Designing a minibinder for the Enterocin A immunity protein

How can a small protein grip a surface that is part oil and part salt? On the Enterocin A immunity protein, the site in question sets helices rich in charged side chains beside loops rich in aromatic rings. A binder has to cover nonpolar surface without stranding charges away from water.

The target sequence: MGIQNEICTDLLDELNIVKDSDETIMTLKVKNAINEIINRRSYPSHFTNDDIERDLKKLYSNIHDLALYDYNQIGAEGQTSHSSNGTSRTWKDREDCLKGVFAWAGF

The starting binder, a minibinder of 63 residues: SMREIIKAKGVDVDTFMTKLVKADEEDVASALDMEPDNSYYSNMIEKIKKNPDLLDKVLAVLQ

Folding the sequences together gives this model.
């Protein structure tokens, strides 16, 4: 997915990440952020992958900020915090990353 | 709600939302005099709720 590569590249560049293990971790955080946002958006079943990609591009900053937030939280068990519960019971700063990411039907 | 504003303009909500996802965000942001940034949907909704006539500008872009 092109938006995943774009965001990952931008984040690696912003943080000057050059270590392969850290690049792999960032890639995972970006992928997880995209999946979480797709789940929250609950796209209509007739949306194509291209439609979803177009919407995700409009959500670039949400994906970027969420992945960055979760990356910076590394050091507590070495796992993403969303894997424990996967719910909105998150930190207030994390919810700021998801501002404007509501269910498509709730528009 | 945003859906009610869209309906008040005589526009099919599902058609509007399908066109919105396909539109270039720079065109829509320009029509609303806003930056195409990380609050795109929130900014759009907030502006149109404050001034529903701005929806006409978005509709012109989505044609």
């Amino acid at each position: 997915m092109g938006i995943q590569n774009e965001i990952c590249t931008d984040l690696l560049d912003e943080l000057n990440i050059v270590k392969d293990s850290d690049e792999t971790i960032m890639t995972l955080k970006v992928k997880n952020a995209i999946n979480e946002i797709i789940n929250r958006r609950s796209y209509p079943s007739h949306f194509t992958n291209d439609d979803i990609e177009r919407d995700l591009k409009k959500l670039y900053s949400n994906i970027h900020d969420l992945a960055l937030y979760d990356y910076n939280q590394i050091g507590a068990e070495g796992q993403t915090s969303h894997s424990s519960n996967g719910t909105s019971r998150t930190w207030k700063d994390r919810e700021d990353c998801l501002k404007g990411v509501f269910a498509w039907a709730g528009f | 709600s945003m859906r009610e504003i869209i309906k008040a303009k005589g526009v099919d909500v599902d058609t509007f939302m399908t066109k919105l996802v396909k539109a270039d965000e720079e065109d829509v942001a320009s029509a609303l005099d806003m930056e195409p940034d990380n609050s795109y949907y929130s900014n759009m909704i907030e502006k149109i709720k404050k001034n529903p006539d701005l929806l006409d500008k978005v509709l012109a872009v989505l044609q």

Every structure and binding effect described here comes from computation, and none has been measured. Each round makes substitutions in the baseline, the best design so far. At the outset, the binder has no reliably modelled position on the target.

Do V21I and Y41L, in the binder's second and fourth helices, improve binding? No, predicted binding is about the same. One adds a carbon to a branched side chain and the other replaces a phenol with an aliphatic group. Neither design settles on the target, so there are no contacts to compare, and the baseline stands.

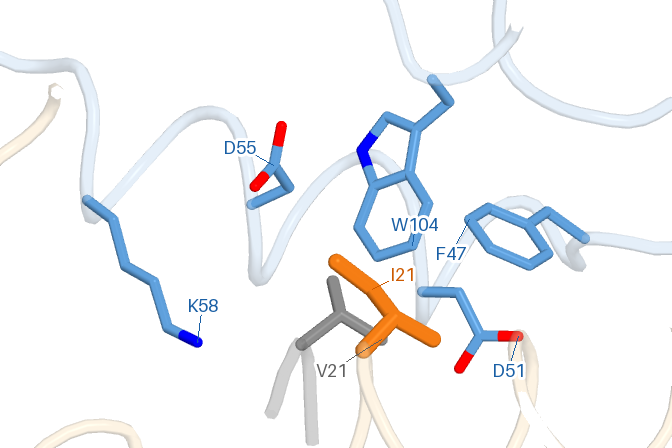
V21I near target F47, D51, D55, K58 and W104, with the old side chain in gray, the new one in orange and target residues in blue. In every panel, a dashed line is a polar contact in that particular model; the text follows the consensus of the predictions, so the two can differ.

Will A23V, Y40H and I45Y let the binder engage the target more strongly? No, less strongly, by prediction. They enlarge a loop residue and, in the fourth helix, introduce a smaller ring at 40 and a bulky one at 45. With the placement still uncertain, no contact explains the decline, and all are dropped.

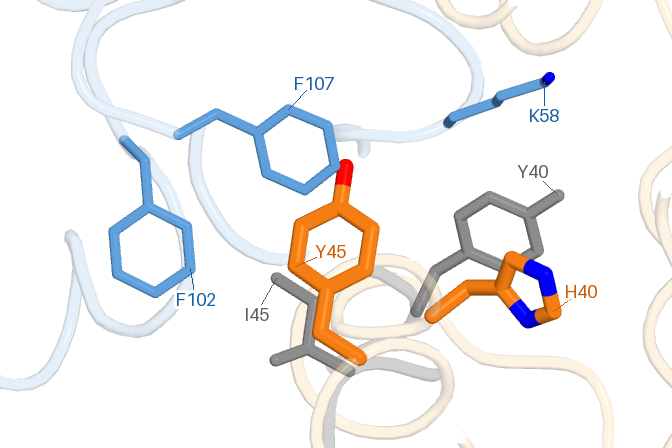
I45Y and Y40H with target K58, F102 and F107.

What's the verdict on F16Y, L20I and E25Q? Unfavourable, with weaker binding expected. The second helix gains a hydroxyl and a differently branched side chain, while the third loses a negative charge. Again no dependable pose shows which change matters, and we stay with the starting design.

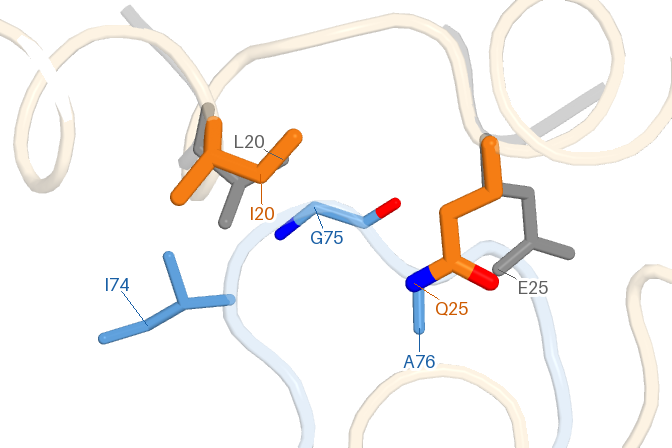
E25Q and L20I with target I74, G75 and A76, the old binder laid onto the new pose.

Which direction does affinity move with E25A alone? Upward, in the model. The binder now takes a definite position, with A25 in its third helix resting against target K58. Glutamate might seem the natural neighbour for lysine, but lysine also has a long hydrocarbon stem, and a small methyl group may fit against it more easily. This variant becomes the baseline.

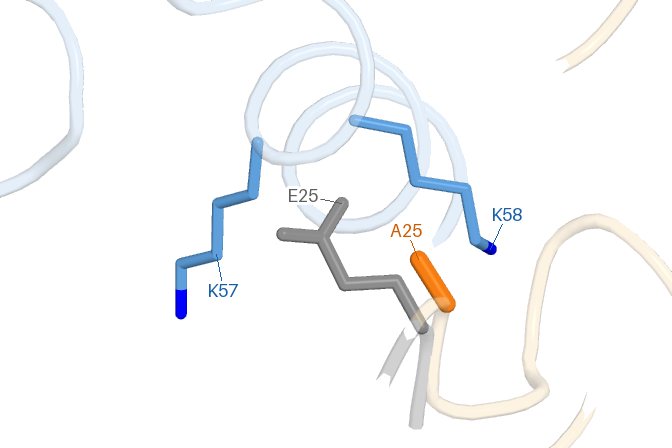
E25A with target K57 and K58.

It is a basic question, but what do K22W and Y41R do to affinity? They sharply reduce the predicted affinity. In the baseline, binder K22 forms a salt bridge with target D51 and a backbone hydrogen bond to R54. Binder Y41 hydrogen-bonds to target D55 and lies against K58 and L59. Tryptophan cannot make the salt bridge, and arginine brings positive charge close to K58. Either could be why the pose dissolves, and neither is kept.

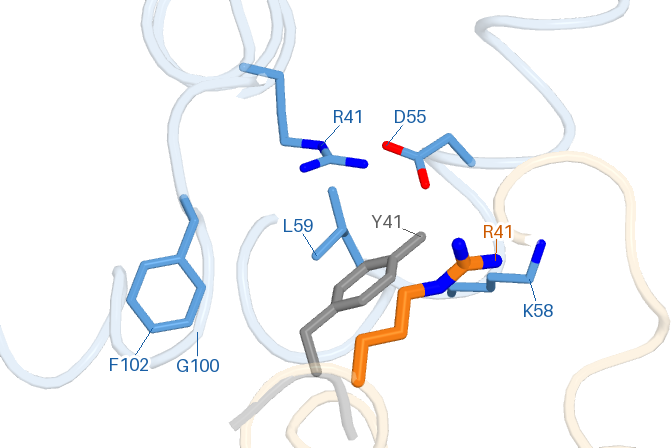
Y41R with target R41, D55, K58, L59, G100 and F102, the variant laid onto the earlier design's pose.

Does a variant with Y41W, S42D and M44E bind better? No, the model shows a large regression. Tryptophan is bulkier than binder Y41 and lacks the hydroxyl suited to target D55. Binder S42 and M44 only graze the target, at G100 and F102 and at F107 respectively, but turning them into acids puts charge beside nonpolar surface. The variant has no settled placement and is discarded, with the cause unresolved.

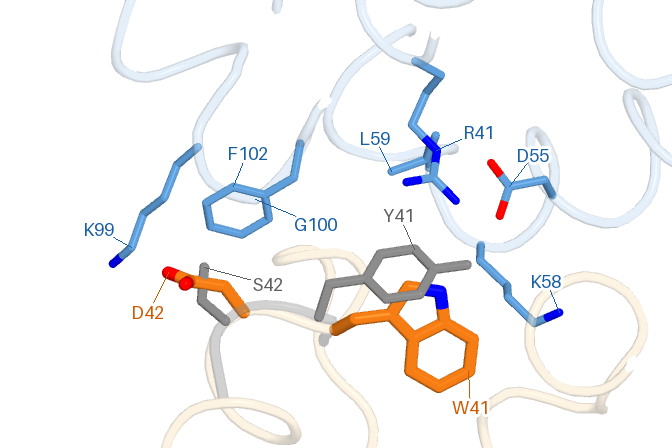
Y41W and S42D with target R41, D55, K58, L59, K99, G100 and F102, the variant laid onto the earlier design's pose.

Will S42A and I45V strengthen the binder's hold? Yes, the predicted gain is large. Where serine skimmed target G100 and F102, A42 packs against K99, and V45 keeps isoleucine's contacts with target F102 and F107. Elsewhere, binder M2 and R3 gain backbone-to-backbone hydrogen bonds with F107, while binder F16 loses touch with it. Trimming the fourth helix may let the binder seat differently, bringing the first helix into play. The credit belongs to the pair, and both enter the baseline.

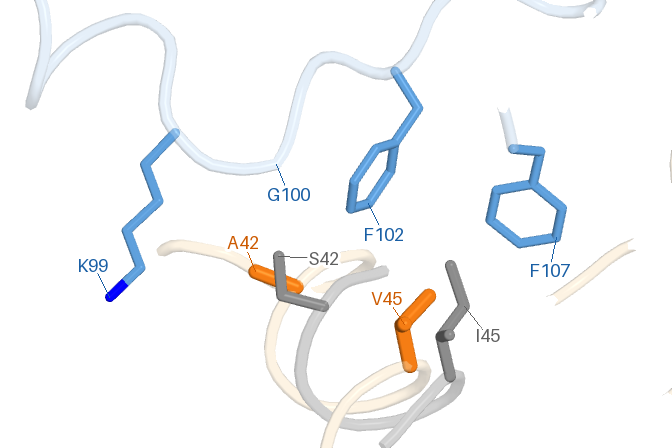
I45V and S42A with target K99, G100, F102 and F107.

How should we judge K22R, D27E and S39N? Favourably, as predicted binding improves. By now binder K22 only brushes target D51, R54 and K58. R22 restores the salt bridge to D51, plausibly through its longer reach, although it sits near the like charge of R54. In a binder loop, N39 gains a backbone hydrogen bond to target S61, where serine had no steady contact. Position 27 makes no lasting contact either way. All three are carried forward, their separate contributions unknown.

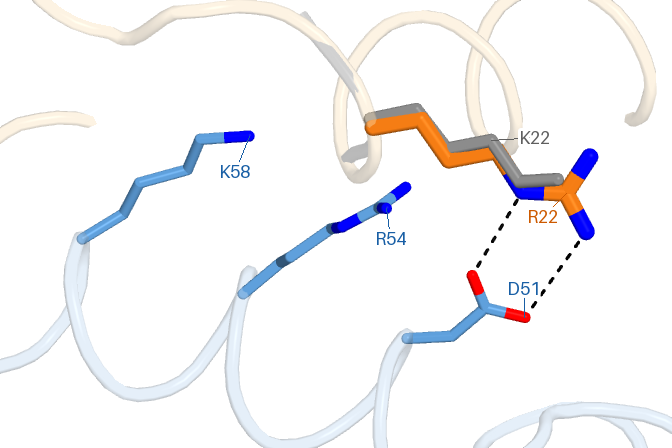
K22R with target D51, R54 and K58.

Where does affinity go with L20F, V21I and Y41F? Steeply downward, by prediction. Binder L20 and V21 both make backbone hydrogen bonds to target K58, and V21 nestles against F47, D55 and W104. Binder Y41 touches target R41, D55, K58, L59 and F102, and hydrogen-bonds to D55. Extra bulk at 20 and 21 may crowd this region, while phenylalanine at 41 has no hydroxyl to offer. The pose becomes unreliable, and the baseline stays.

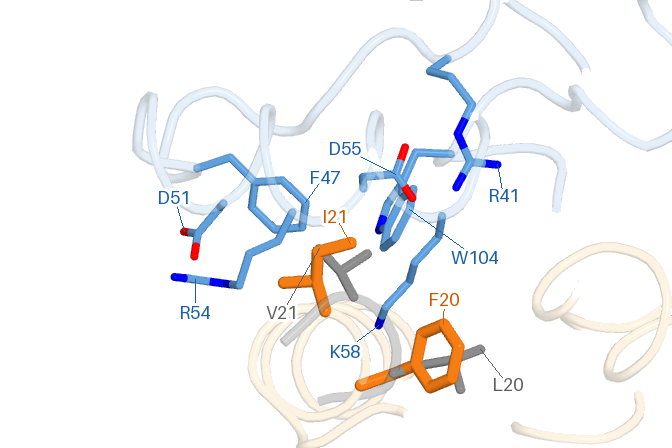
V21I and L20F with target R41, F47, D51, R54, D55, K58 and W104.

What, simply put, do M17I and A25V do to affinity? They lower it greatly in the model. Binder M17, in the second helix, lies against target W104 and F107, but I17 reaches only F107. Position 25 leaves target K58 for F102 as the binder adopts a different pose. Both new side chains branch close to the backbone, which may fit poorly where a flexible chain and a methyl group sat. Neither is retained.

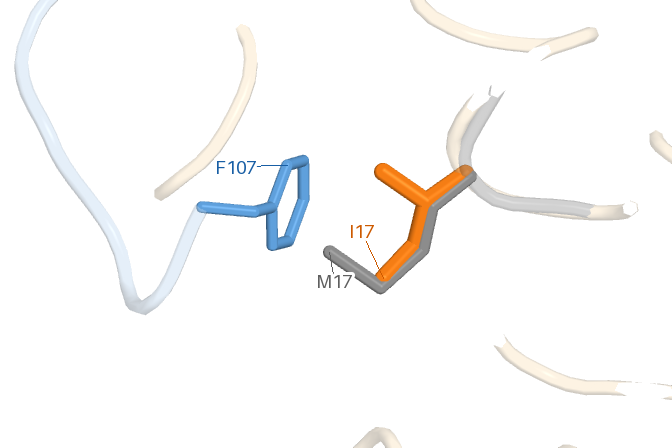
M17I with target F107, the old binder laid onto the new pose.

Is R3F, in the first helix, an improvement? No, a predicted regression. Binder R3 hydrogen-bonds to the backbone of target W104 and A105, packs against A105 and F107, and makes a backbone-to-backbone bond with F107. Phenylalanine keeps the packing but none of those bonds. A ring looks tempting beside aromatic residues, yet this loop seems to want hydrogen-bond donors too, so R3 stays.

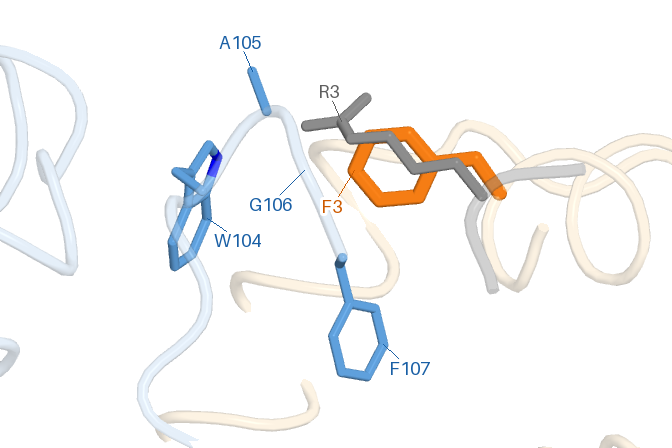
R3F with target W104, A105, G106 and F107.

Will N38D let the binder engage more strongly? No, it is expected to bind far less strongly. This loop residue makes only glancing contact with target S61 in either form, and the one other change is that binder L20 now touches target F107. The contacts do not explain so large a loss. The new charge might disturb the binder's loop, and the asparagine is kept.

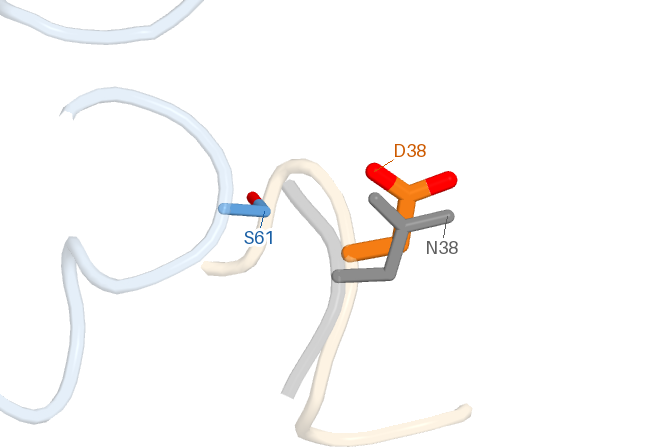
N38D with target S61.

What's the verdict on R22K with N39D? Unfavourable, with weaker computed binding. Back as lysine, binder position 22 loses its salt bridge and only skirts target D51, R54 and K58. Binder D39 loses the backbone hydrogen bond to target S61, merely grazing it and K99. This supports the value of R22 and N39 together without separating them, and both remain.

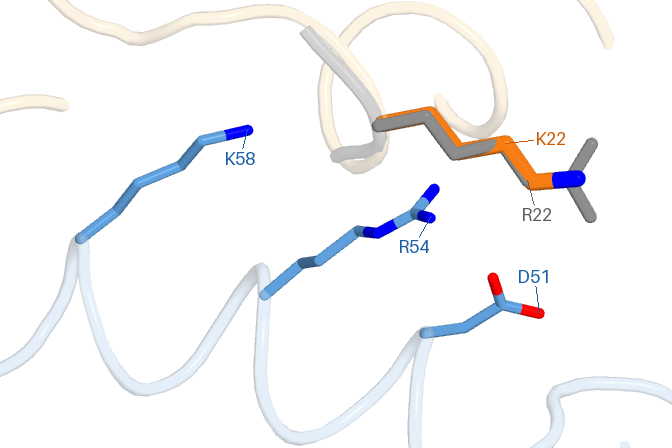
R22K with target D51, R54 and K58.

Which way do M17I and R22E move affinity? Far downward, the model says. Glutamate puts a negative charge where binder R22 paired with target D51, and nearby R54 apparently does not rescue it. Isoleucine again replaces the methionine that spans target W104 and F107. No trustworthy pose remains, the blame cannot be divided, and the baseline is unchanged.

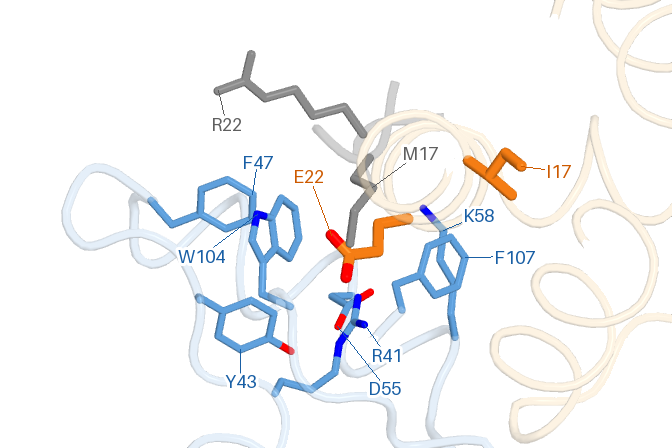
R22E and M17I with target R41, Y43, F47, D55, K58, W104 and F107, the variant laid onto the earlier design's pose.

And what does R3Y do to affinity? It reduces the predicted affinity. Binder Y3 keeps the backbone-to-backbone bond with target F107, but loses arginine's packing and its hydrogen bonds to the backbone of W104 and A105. A hydroxyl on a rigid ring seems a poor stand-in for several donors on a flexible arm, so we keep arginine.

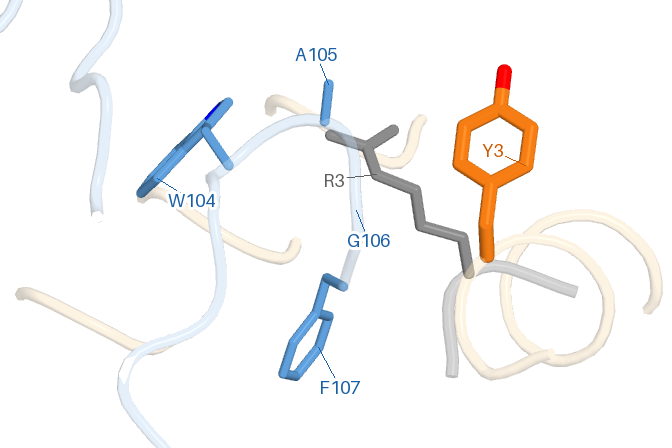
R3Y with target W104, A105, G106 and F107.

Does V21D improve binding? No, it brings a large predicted regression. Binder V21 sits against target F47, W104 and D55. Aspartate there would be partly shielded from water by aromatic rings and face another acid, which probably explains why the binder loses its defined position. As a lone substitution, it ties the loss directly to position 21, and valine stays.

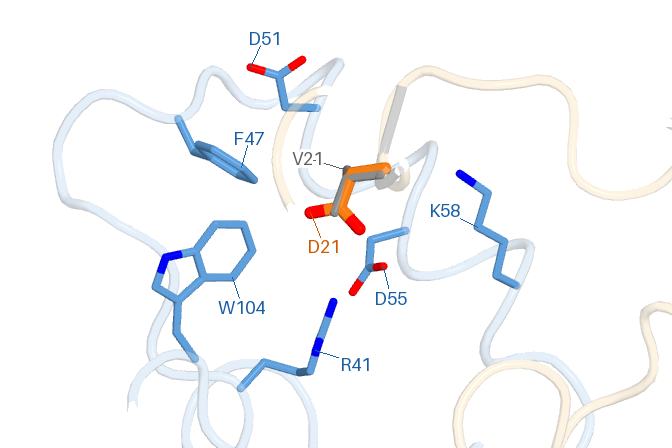
V21D with target R41, F47, D51, D55, K58 and W104, the variant laid onto the earlier design's pose.

Will R3V and R22M give a stronger hold? No, a much weaker one is predicted. Binder V3 retains packing and a backbone bond with target F107 but loses the bonds to W104 and A105. Binder M22 only brushes target D51, R54 and K58, with no salt bridge. Binder F16 and L20 now touch target F107, while T18 leaves F47. The added nonpolar contact apparently cannot replace the polar bonds, and the variant is set aside.

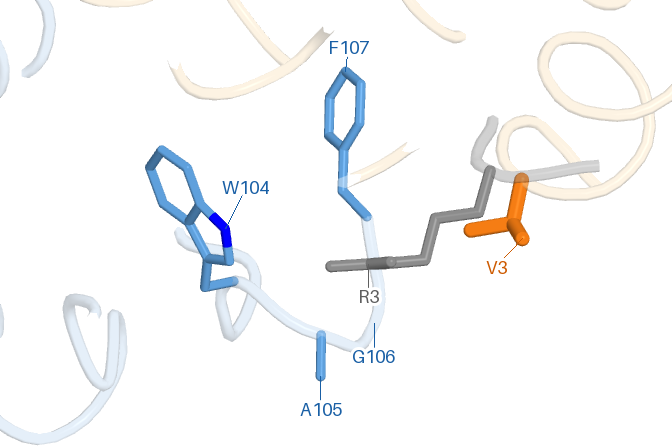
R3V with target W104, A105, G106 and F107.

The best design overall therefore carries K22R, E25A, D27E, S39N, S42A and I45V. It is predicted to bind far better than the start, with a confidently modelled interface.

Its sequence: SMREIIKAKGVDVDTFMTKLVRADAEEVASALDMEPDNNYYANMVEKIKKNPDLLDKVLAVLQ

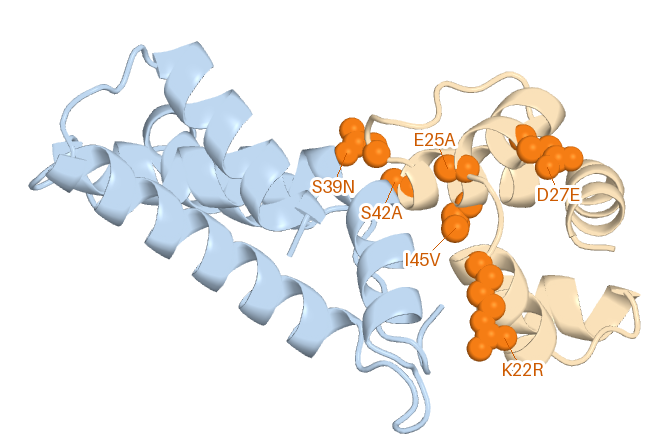
The whole final complex, with the target in pale blue, the binder in pale orange and side chains that differ from the start as orange spheres.

So what does this target want? Over its aromatic residues F47, F102, W104 and F107, the predictions favor nonpolar side chains of modest bulk: the binder's flexible M17 and compact V21 and V45, supported by M2, I6 and T18. They favor small side chains where the binder meets lysines, with A25 against target K58 and A42 against K99. Binder Y41 offers both a ring for packing and a hydroxyl for target D55, though it was never changed alone.

The favored polar contacts are specific. Binder R3 bonds to the backbone of the target's W104 to F107 loop, D14 bonds to W104, R22 pairs with D51, and N39 reaches S61. Backbone hydrogen bonds from binder L20, V21 and A23 hold target K58.

The predictions argue most clearly against aspartate at binder positions 21 and 38 and against phenylalanine or tyrosine at 3, each tested alone. Less certainly, since these came in combinations, they discourage replacing M17, R22 or Y41, enlarging L20 or A25, and adding acids at 39, 42 or 44.